A binder for this site faces a mixed chemical problem: nonpolar patches on strands and a helix lie among acidic and basic side chains, so burying one kind of surface means accommodating the other. The target is a DUF2589 domain-containing protein from Burkholderiaceae, possibly just one domain of it.

Target sequence: MIDFQQQEMRVVHVNVRTEVVGDDERLAMDLRVEVDLPNTCLDRLDDSLRPSLYRADGDGDLLGKDAAHMPHLRFPQLGPLAWNGSVSPVALTLHLGTRKNELRLTDAKFNKLRIAPREGGTCGLVWRLQVHPTEDEAAKVMTVLKHTVKGTLDTSEATIDGDDEDE

Starting design, an 83-residue minibinder: PPPLTRRDRTRFMLYGLRYVARRLQGPADNAEWIEFNGGDDDPEKNRGFQLTAADYARLAELVRRAPPELLRLLRLAERAIDQ

Co-folded model of the target and the binder:
């Protein structure tokens, strides 16, 4: 599964809602998160994905699909791609300058991933992160909204389910 | 005044953060979110973008009753508006 450490990212939208849990009502947030990563992150989804969307410098037929660097789009007119997996639990850490000033969003759900392949060997990723924050965590999310911060996405304990239609 | 119940604390944060989010996010951002979220028409799923007059009145009442800690959290969130 896609992960990253200390990468520039942005929370570009927040939807605030509540959920019923037993007899209680708890705060919930949906975050729209953006990050740009090297296209090698796609290998974490499927071994065929990066070579299907990109090609190496020169004649790719001579080197086959094992070229380490694939900067060129195979389909420059293709828009963003939907990846319909649902990934949980994940943890997103927002690094707000010091170790004491970290915002850790744990036990989160990652879904609705959109992948924008880009010429030059990077891709833009946009996804929905669903969280149940504490009051303090929710207030802190607002302080980073639309600002570029360094973030760490930990997916090491996650499983990938189908789309979120029935699961 | 009586202290806020747990439900009232949750609703303070809901309405307070929606108020801040509405100040930070314009109509284009909200329209894009609705489309990104699957084009869902359900107003309850999209309440984070909308506050009714009743919601504003309820937030104002909750602010008058809120303990200092909750008011601090709302002010922390509001600082994003000035950034």
């Amino acid at each position: 599964m896609i992960d990253f450490q200390q990468q520039e990212m942005r929370v570009v939208h927040v939807n605030v809602r509540t959920e019923v849990v037993g007899d209680d009502e708890r705060l919930a947030m949906d975050l729209r998160v953006e990050v740009d990563l090297p296209n090698t992150c796609l290998d974490r989804l499927d071994d065929s994905l990066r070579p299907s969307l990109y090609r190496a410098d020169g004649d790719g037929d001579l080197l086959g699909k094992d070229a380490a660097h694939m900067p060129h789009l195979r389909f420059p007119q293709l828009g963003p791609l939907a990846w319909n997996g649902s990934v949980s639990p994940v943890a997103l850490t927002l690094h707000l300058g010091t170790r004491k000033n970290e915002l850790r969003l744990t036990d989160a759900k990652f879904n609705k991933l959109r992948i924008a392949p880009r010429e030059g060997g990077t891709c833009g990723l946009v996804w929905r992160l669903q969280v149940h924050p504490t009051e303090d965590e929710a207030a802190k999310v607002m302080t980073v909204l639309k600002h570029t911060v360094k973030g760490t996405l930990d997916t090491s304990e996650a499983t990938i389910d189908g789309d979120d239609e029935d699961e | 005044p009586p202290p806020l119940t747990r439900r009232d604390r949750t609703r303070f944060m809901l309405y307070g953060l929606r108020y801040v989010a509405r100040r930070l996010q314009g109509p284009a951002d909200n329209a894009e979110w609705i489309e990104f979220n699957g084009g869902d028409d359900d107003p309850e799923k999209n309440r984070g973008f909308q506050l009714t007059a009743a919601d504003y009145a309820r937030l104002a009442e909750l602010v008058r009753r809120a303990p200092p800690e909750l008011l601090r959290l709302l002010r922390l969130a509001e600082r994003a508006i000035d950034q």

Every statement about binding comes from a predicted interface score, and the structures too are computed rather than measured. Each candidate carries substitutions in the binder and is compared with the template, the best design so far.

## Candidate 1

What do R9I and L14A, both in helix 1, do together?

Prediction: A large loss. I9 still touches target E135 but cannot keep arginine's salt bridge, and A14 only grazes target V16, R17 and T18, where leucine nestles. Binder R6 also loses its salt bridge to target D24. The cost cannot be assigned to either substitution alone.

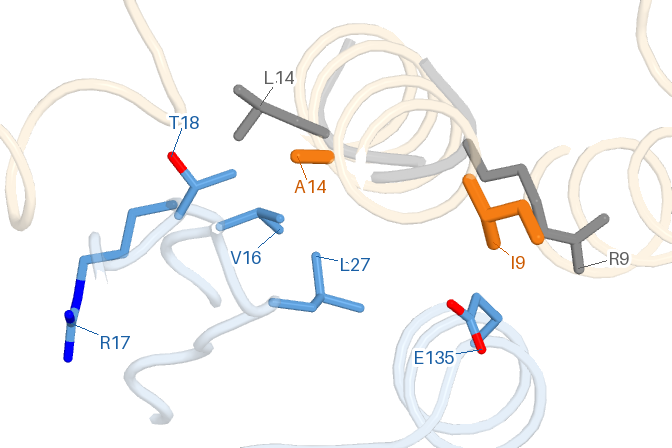
L14A and R9I with target V16, R17, T18, L27 and E135; old side chains are gray, new ones orange and target residues blue. Only one of the repeated predictions is pictured each time, with dashes for its possible hydrogen bonds; the text counts only contacts that most of the models share.

## Candidate 2

How does pairing Q50L, in a loop, with E78A, in helix 4, turn out?

Prediction: The pair is predicted to boost binding, and both enter the template. Neither position steadily touches the target, before or after. Elsewhere, binder F36 gains a backbone hydrogen bond to target R114, while binder N30 loses its bond to target H13. These contacts do not clearly explain the gain.

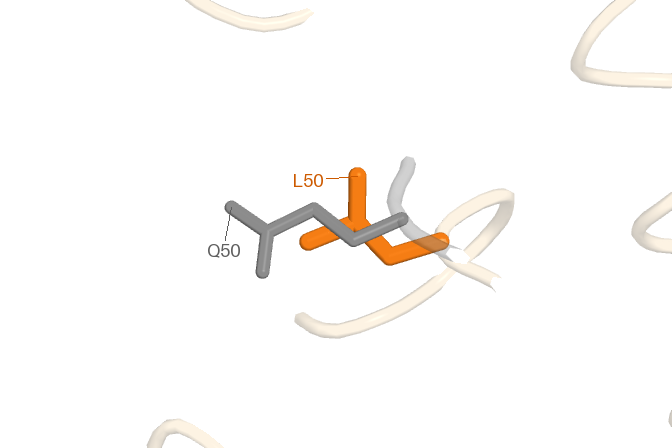
Q50L, with no target residue near enough to draw.

## Candidate 3

What follows from L24H in helix 1?

Prediction: Essentially no change, so the template stands. Histidine rests against target L145 as leucine does, although the backbone hydrogen bond to target K146 disappears. That bond seems dispensable here.

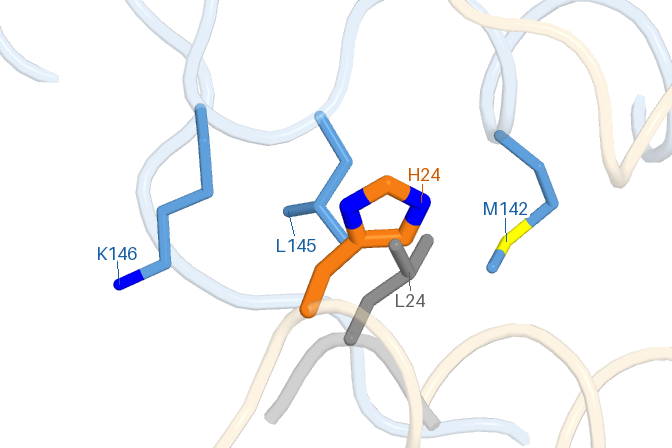
L24H beside target M142, L145 and K146.

## Candidate 4

How does A77I in helix 4 compare?

Prediction: It is inferior by the score. Both side chains lie against A139 and M142 of the target helix, and binder L17 adds contacts with target L27 and M142. Despite those additions, the branched isoleucine may be too bulky where the helices meet.

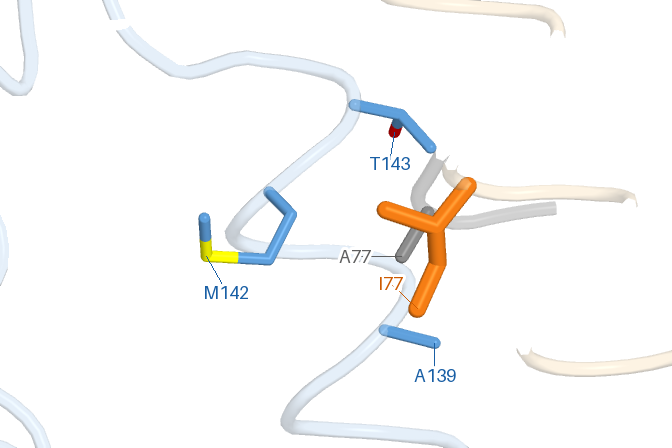
A77I beside target A139, M142 and T143.

## Candidate 5

What is the effect of D29G in helix 2?

Prediction: It is predicted to diminish binding sharply. Aspartate forms a salt bridge with target K146; with glycine, the model finds no reliable placement for the binder. Losing the charge pair may contribute, as may glycine's tendency to loosen helices.

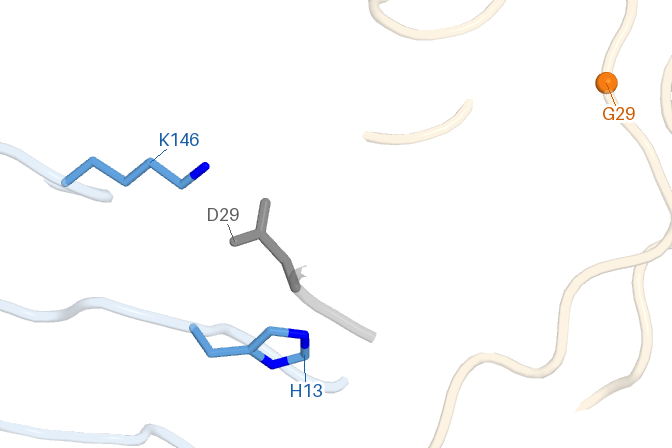
D29G, laid onto the template's pose, with target H13 and K146.

## Candidate 6

How do R6H and R18F in helix 1 fare?

Prediction: Far inferior by the score, with no dependable docking arrangement. In the template, R6 only brushes target D24, whereas R18 leans on target V16 and hydrogen-bonds to its backbone. Phenylalanine's ring cannot donate that bond, making R18F the likelier cause, though the pair leaves this unproven.

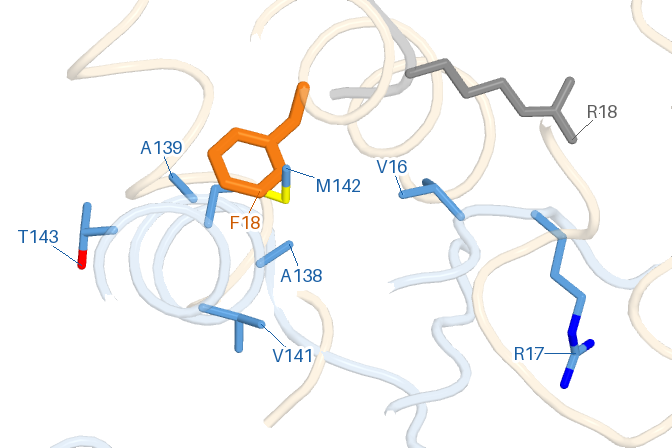
R18F, laid onto the template's pose, with target residues including V16, R17 and M142.

## Candidate 7

What comes of A21V in helix 1?

Prediction: A tie, and the template is kept. Alanine hardly reaches target M142, while valine meets both it and target V14. Binder Q25 and N30 also pick up hydrogen bonds to target H13. There seems to be room for valine, but added contact brings no predicted reward.

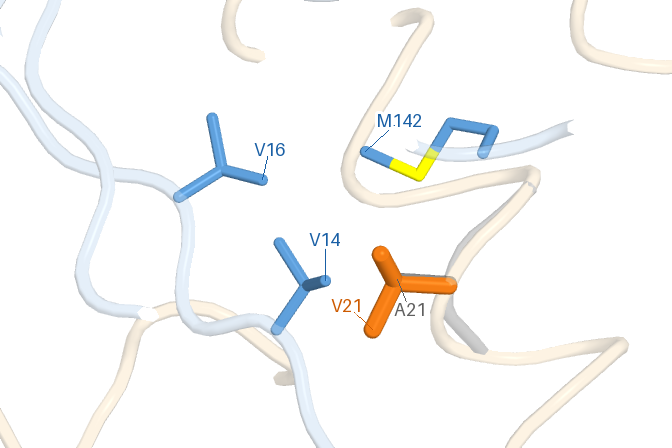
A21V beside target V14, V16 and M142.

## Candidate 8

Where do L14S and L24I, both in helix 1, leave the design?

Prediction: About level with the template, which stays. Serine gives up most of leucine's contact with target V16, R17 and T18. I24 keeps touching target L145 but lacks the backbone bond to target K146. New contacts, from binder T10 to target L27 and binder L17 to target A139 and M142, may compensate.

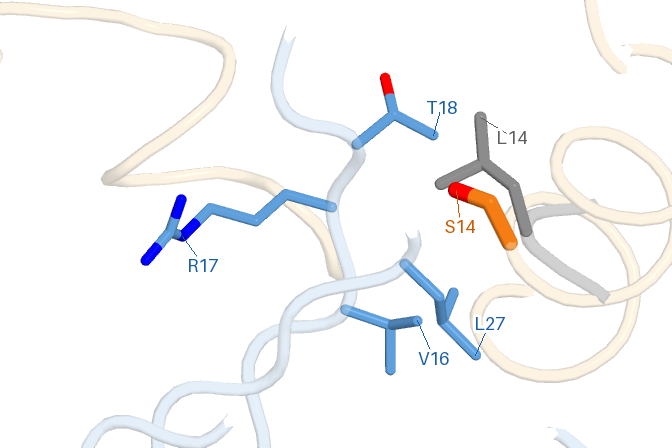
L14S with target V16, R17, T18 and L27.

## Candidate 9

What does D8E in helix 1 do?

Prediction: It is superior by the score and joins Q50L and E78A in the template. Neither acid makes lasting contact with the target, so contacts offer no explanation. Glutamate generally suits helices better than aspartate and might steady this one.

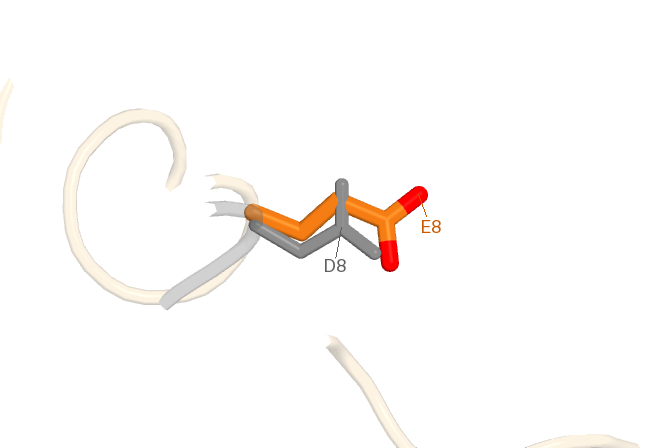
D8E, with no target residue close enough to show.

## Candidate 10

How does the design respond to L14F in helix 1?

Prediction: With a loss. Phenylalanine covers the same target residues as leucine, V16, R17 and T18, while binder E32 and W33 gain contacts with target H13 and L31, respectively. The rigid ring may fit this strand less well.

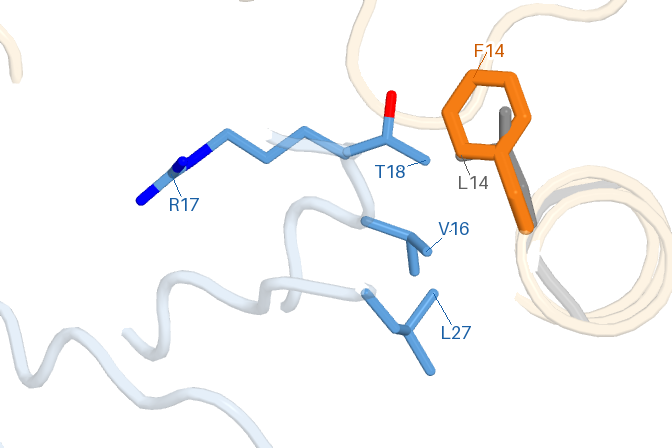
L14F against target V16, R17, T18 and L27.

## Candidate 11

And L14G, at the same position?

Prediction: A steep loss. Glycine scarcely meets target V16, T18 and L27, giving up leucine's packing. Since serine is tolerated alongside L24I, lost bulk may not be the whole reason; glycine could also weaken the helix.

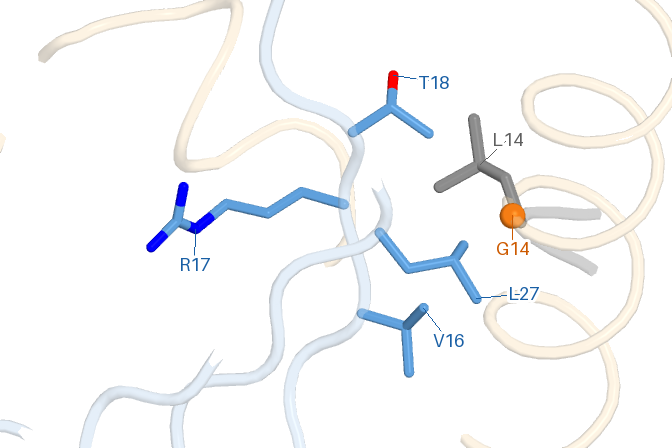
L14G near target V16, R17, T18 and L27.

## Candidate 12

What happens with N30V in helix 2?

Prediction: It is predicted to diminish binding greatly. Asparagine hydrogen-bonds to target H13 in the template, whereas valine holds no stable contact. The binder shifts, with its W33 leaving target R32 and R128 and its T10 leaving target E25. Candidate 2 gains despite losing the same bond, so valine's branched, nonpolar shape may matter too.

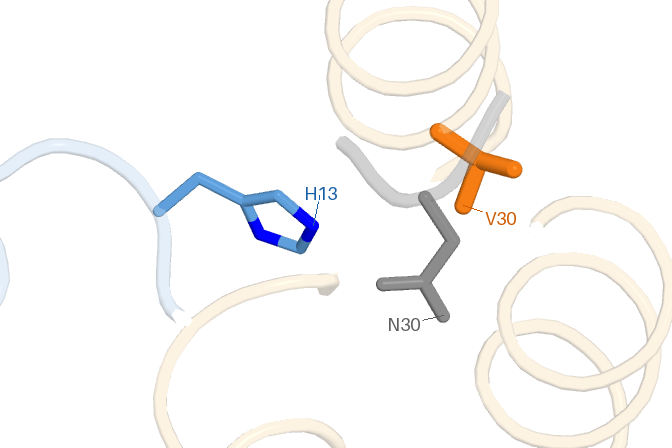
N30V beside target H13.

## Candidate 13

What results from Q25E, in a loop, with L73A, in helix 4?

Prediction: The pair is inferior by the score. E25 of the binder preserves glutamine's contacts with target H13, L145 and the V14 backbone. A73 largely withdraws from target E135, D136 and A139. That lost packing is a plausible cause, but the added charge could also contribute.

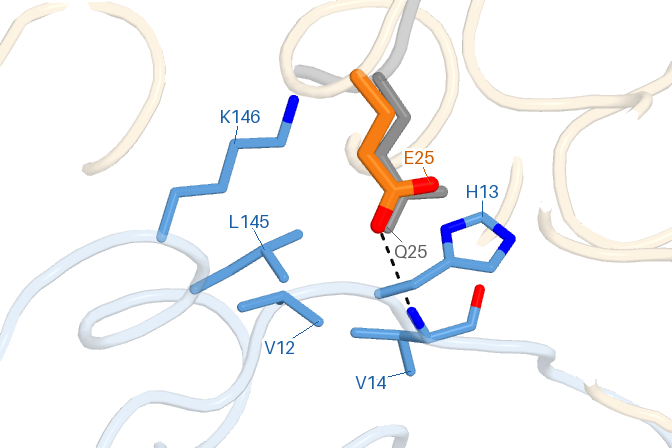
Q25E among target V12, H13, V14, L145 and K146.

## Candidate 14

How does the loop substitution E44S perform?

Prediction: Much the same, leaving the template in place. Both glutamate and serine only skim target R17, so the acid apparently offers little charge pairing to lose.

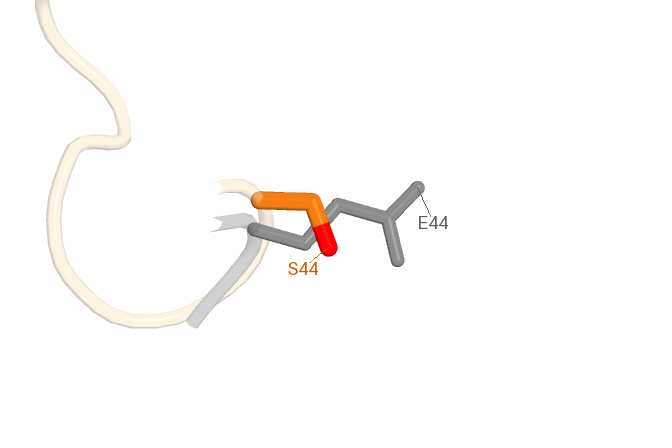
E44S, with no target residue within drawing range.

## Candidate 15

What do D29H in helix 2 and L73I in helix 4 yield?

Prediction: A loss. H29 trades the salt bridge with target K146 for a hydrogen bond to the target V14 backbone. I73 stays on target E135 and D136 but misses A139. Binder E32 also loses its salt bridge to target R32, and binder F49 its contact with target H13. Either substitution could be responsible.

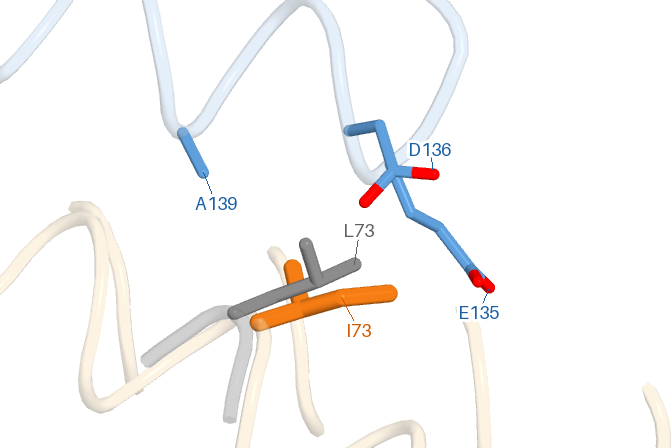
L73I beside target E135, D136 and A139.

## Candidate 16

What is the outcome of R18V in helix 1?

Prediction: It is predicted to diminish binding. Valine still contacts target V16 but cannot hydrogen-bond to its backbone. Both replacements tried here lack a side-chain donor, suggesting that arginine's polar tip matters.

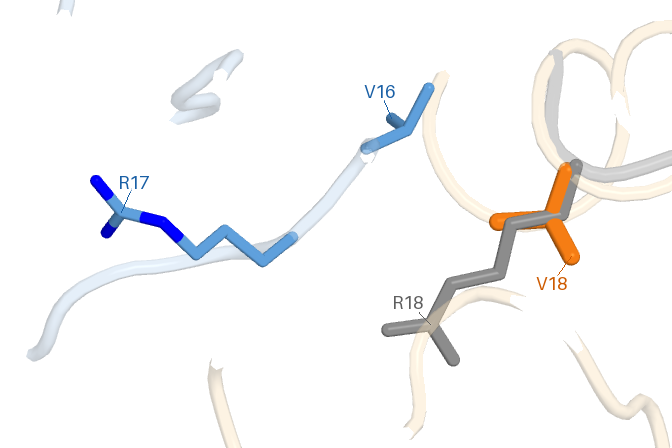
R18V with target V16 and R17.

## Candidate 17

How does R7E in helix 1 rank?

Prediction: Roughly even, so the template remains. Arginine's hydrogen bond to the backbone of target D23 goes, glutamate sits near the similarly charged target D24, and binder T10 leaves target E25. Water may screen the repulsion at this end of the helix.

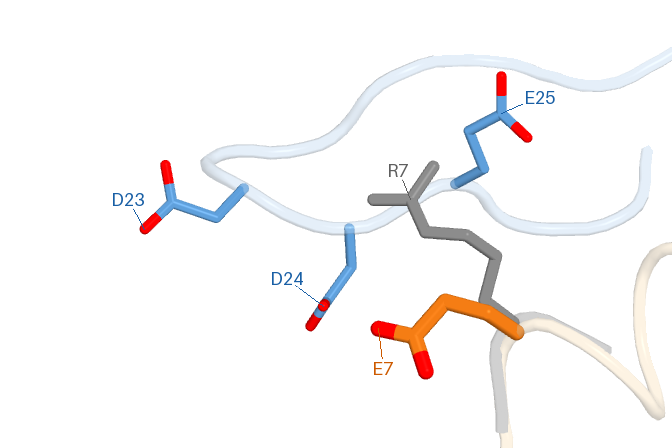
R7E near target D23, D24 and E25.

## The resulting design

The best design overall is candidate 9, carrying D8E, Q50L and E78A. It is superior to the start by the score, and its interface is modelled with confidence, although none of these three residues steadily touches the target.

Final sequence: PPPLTRRERTRFMLYGLRYVARRLQGPADNAEWIEFNGGDDDPEKNRGFLLTAADYARLAELVRRAPPELLRLLRLAARAIDQ

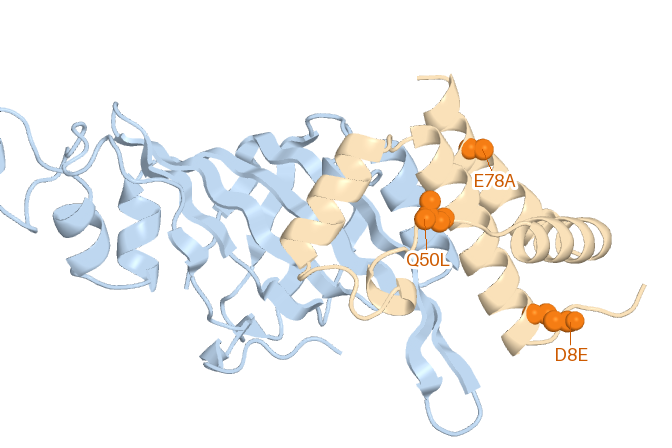
The final complex, with the target pale blue, the binder pale orange and side chains that differ from the start as orange spheres.

## What this target wants

Along the target's strands, the predictions favor leucine at binder position 14 against V16 to T18, arginine at 18 to reach the V16 backbone, and asparagine at 30 beside H13. Aspartate at 29 pairs with target K146. Against the target helix, they favor small alanine at 77 and probably leucine at 73, which is varied only in pairs.

Other contacts are modelled but never tested alone: binder R9, R11 and E32 pair with target E135, E25 and R32, respectively; binder Q25 bonds to target H13 and V14; binder L17 covers target V16 and A138; and binder W33 and F36 lay aromatic rings against target R32 and R128.

The predictions disfavor glycine at binder positions 14 and 29, phenylalanine at 14, valine at 18 and 30, and isoleucine at 77. Positions 7, 21, 24 and 44 tolerate the substitutions tried. Extra contacts do not ensure a predicted gain, and the gains seen here come from positions without steady target contact.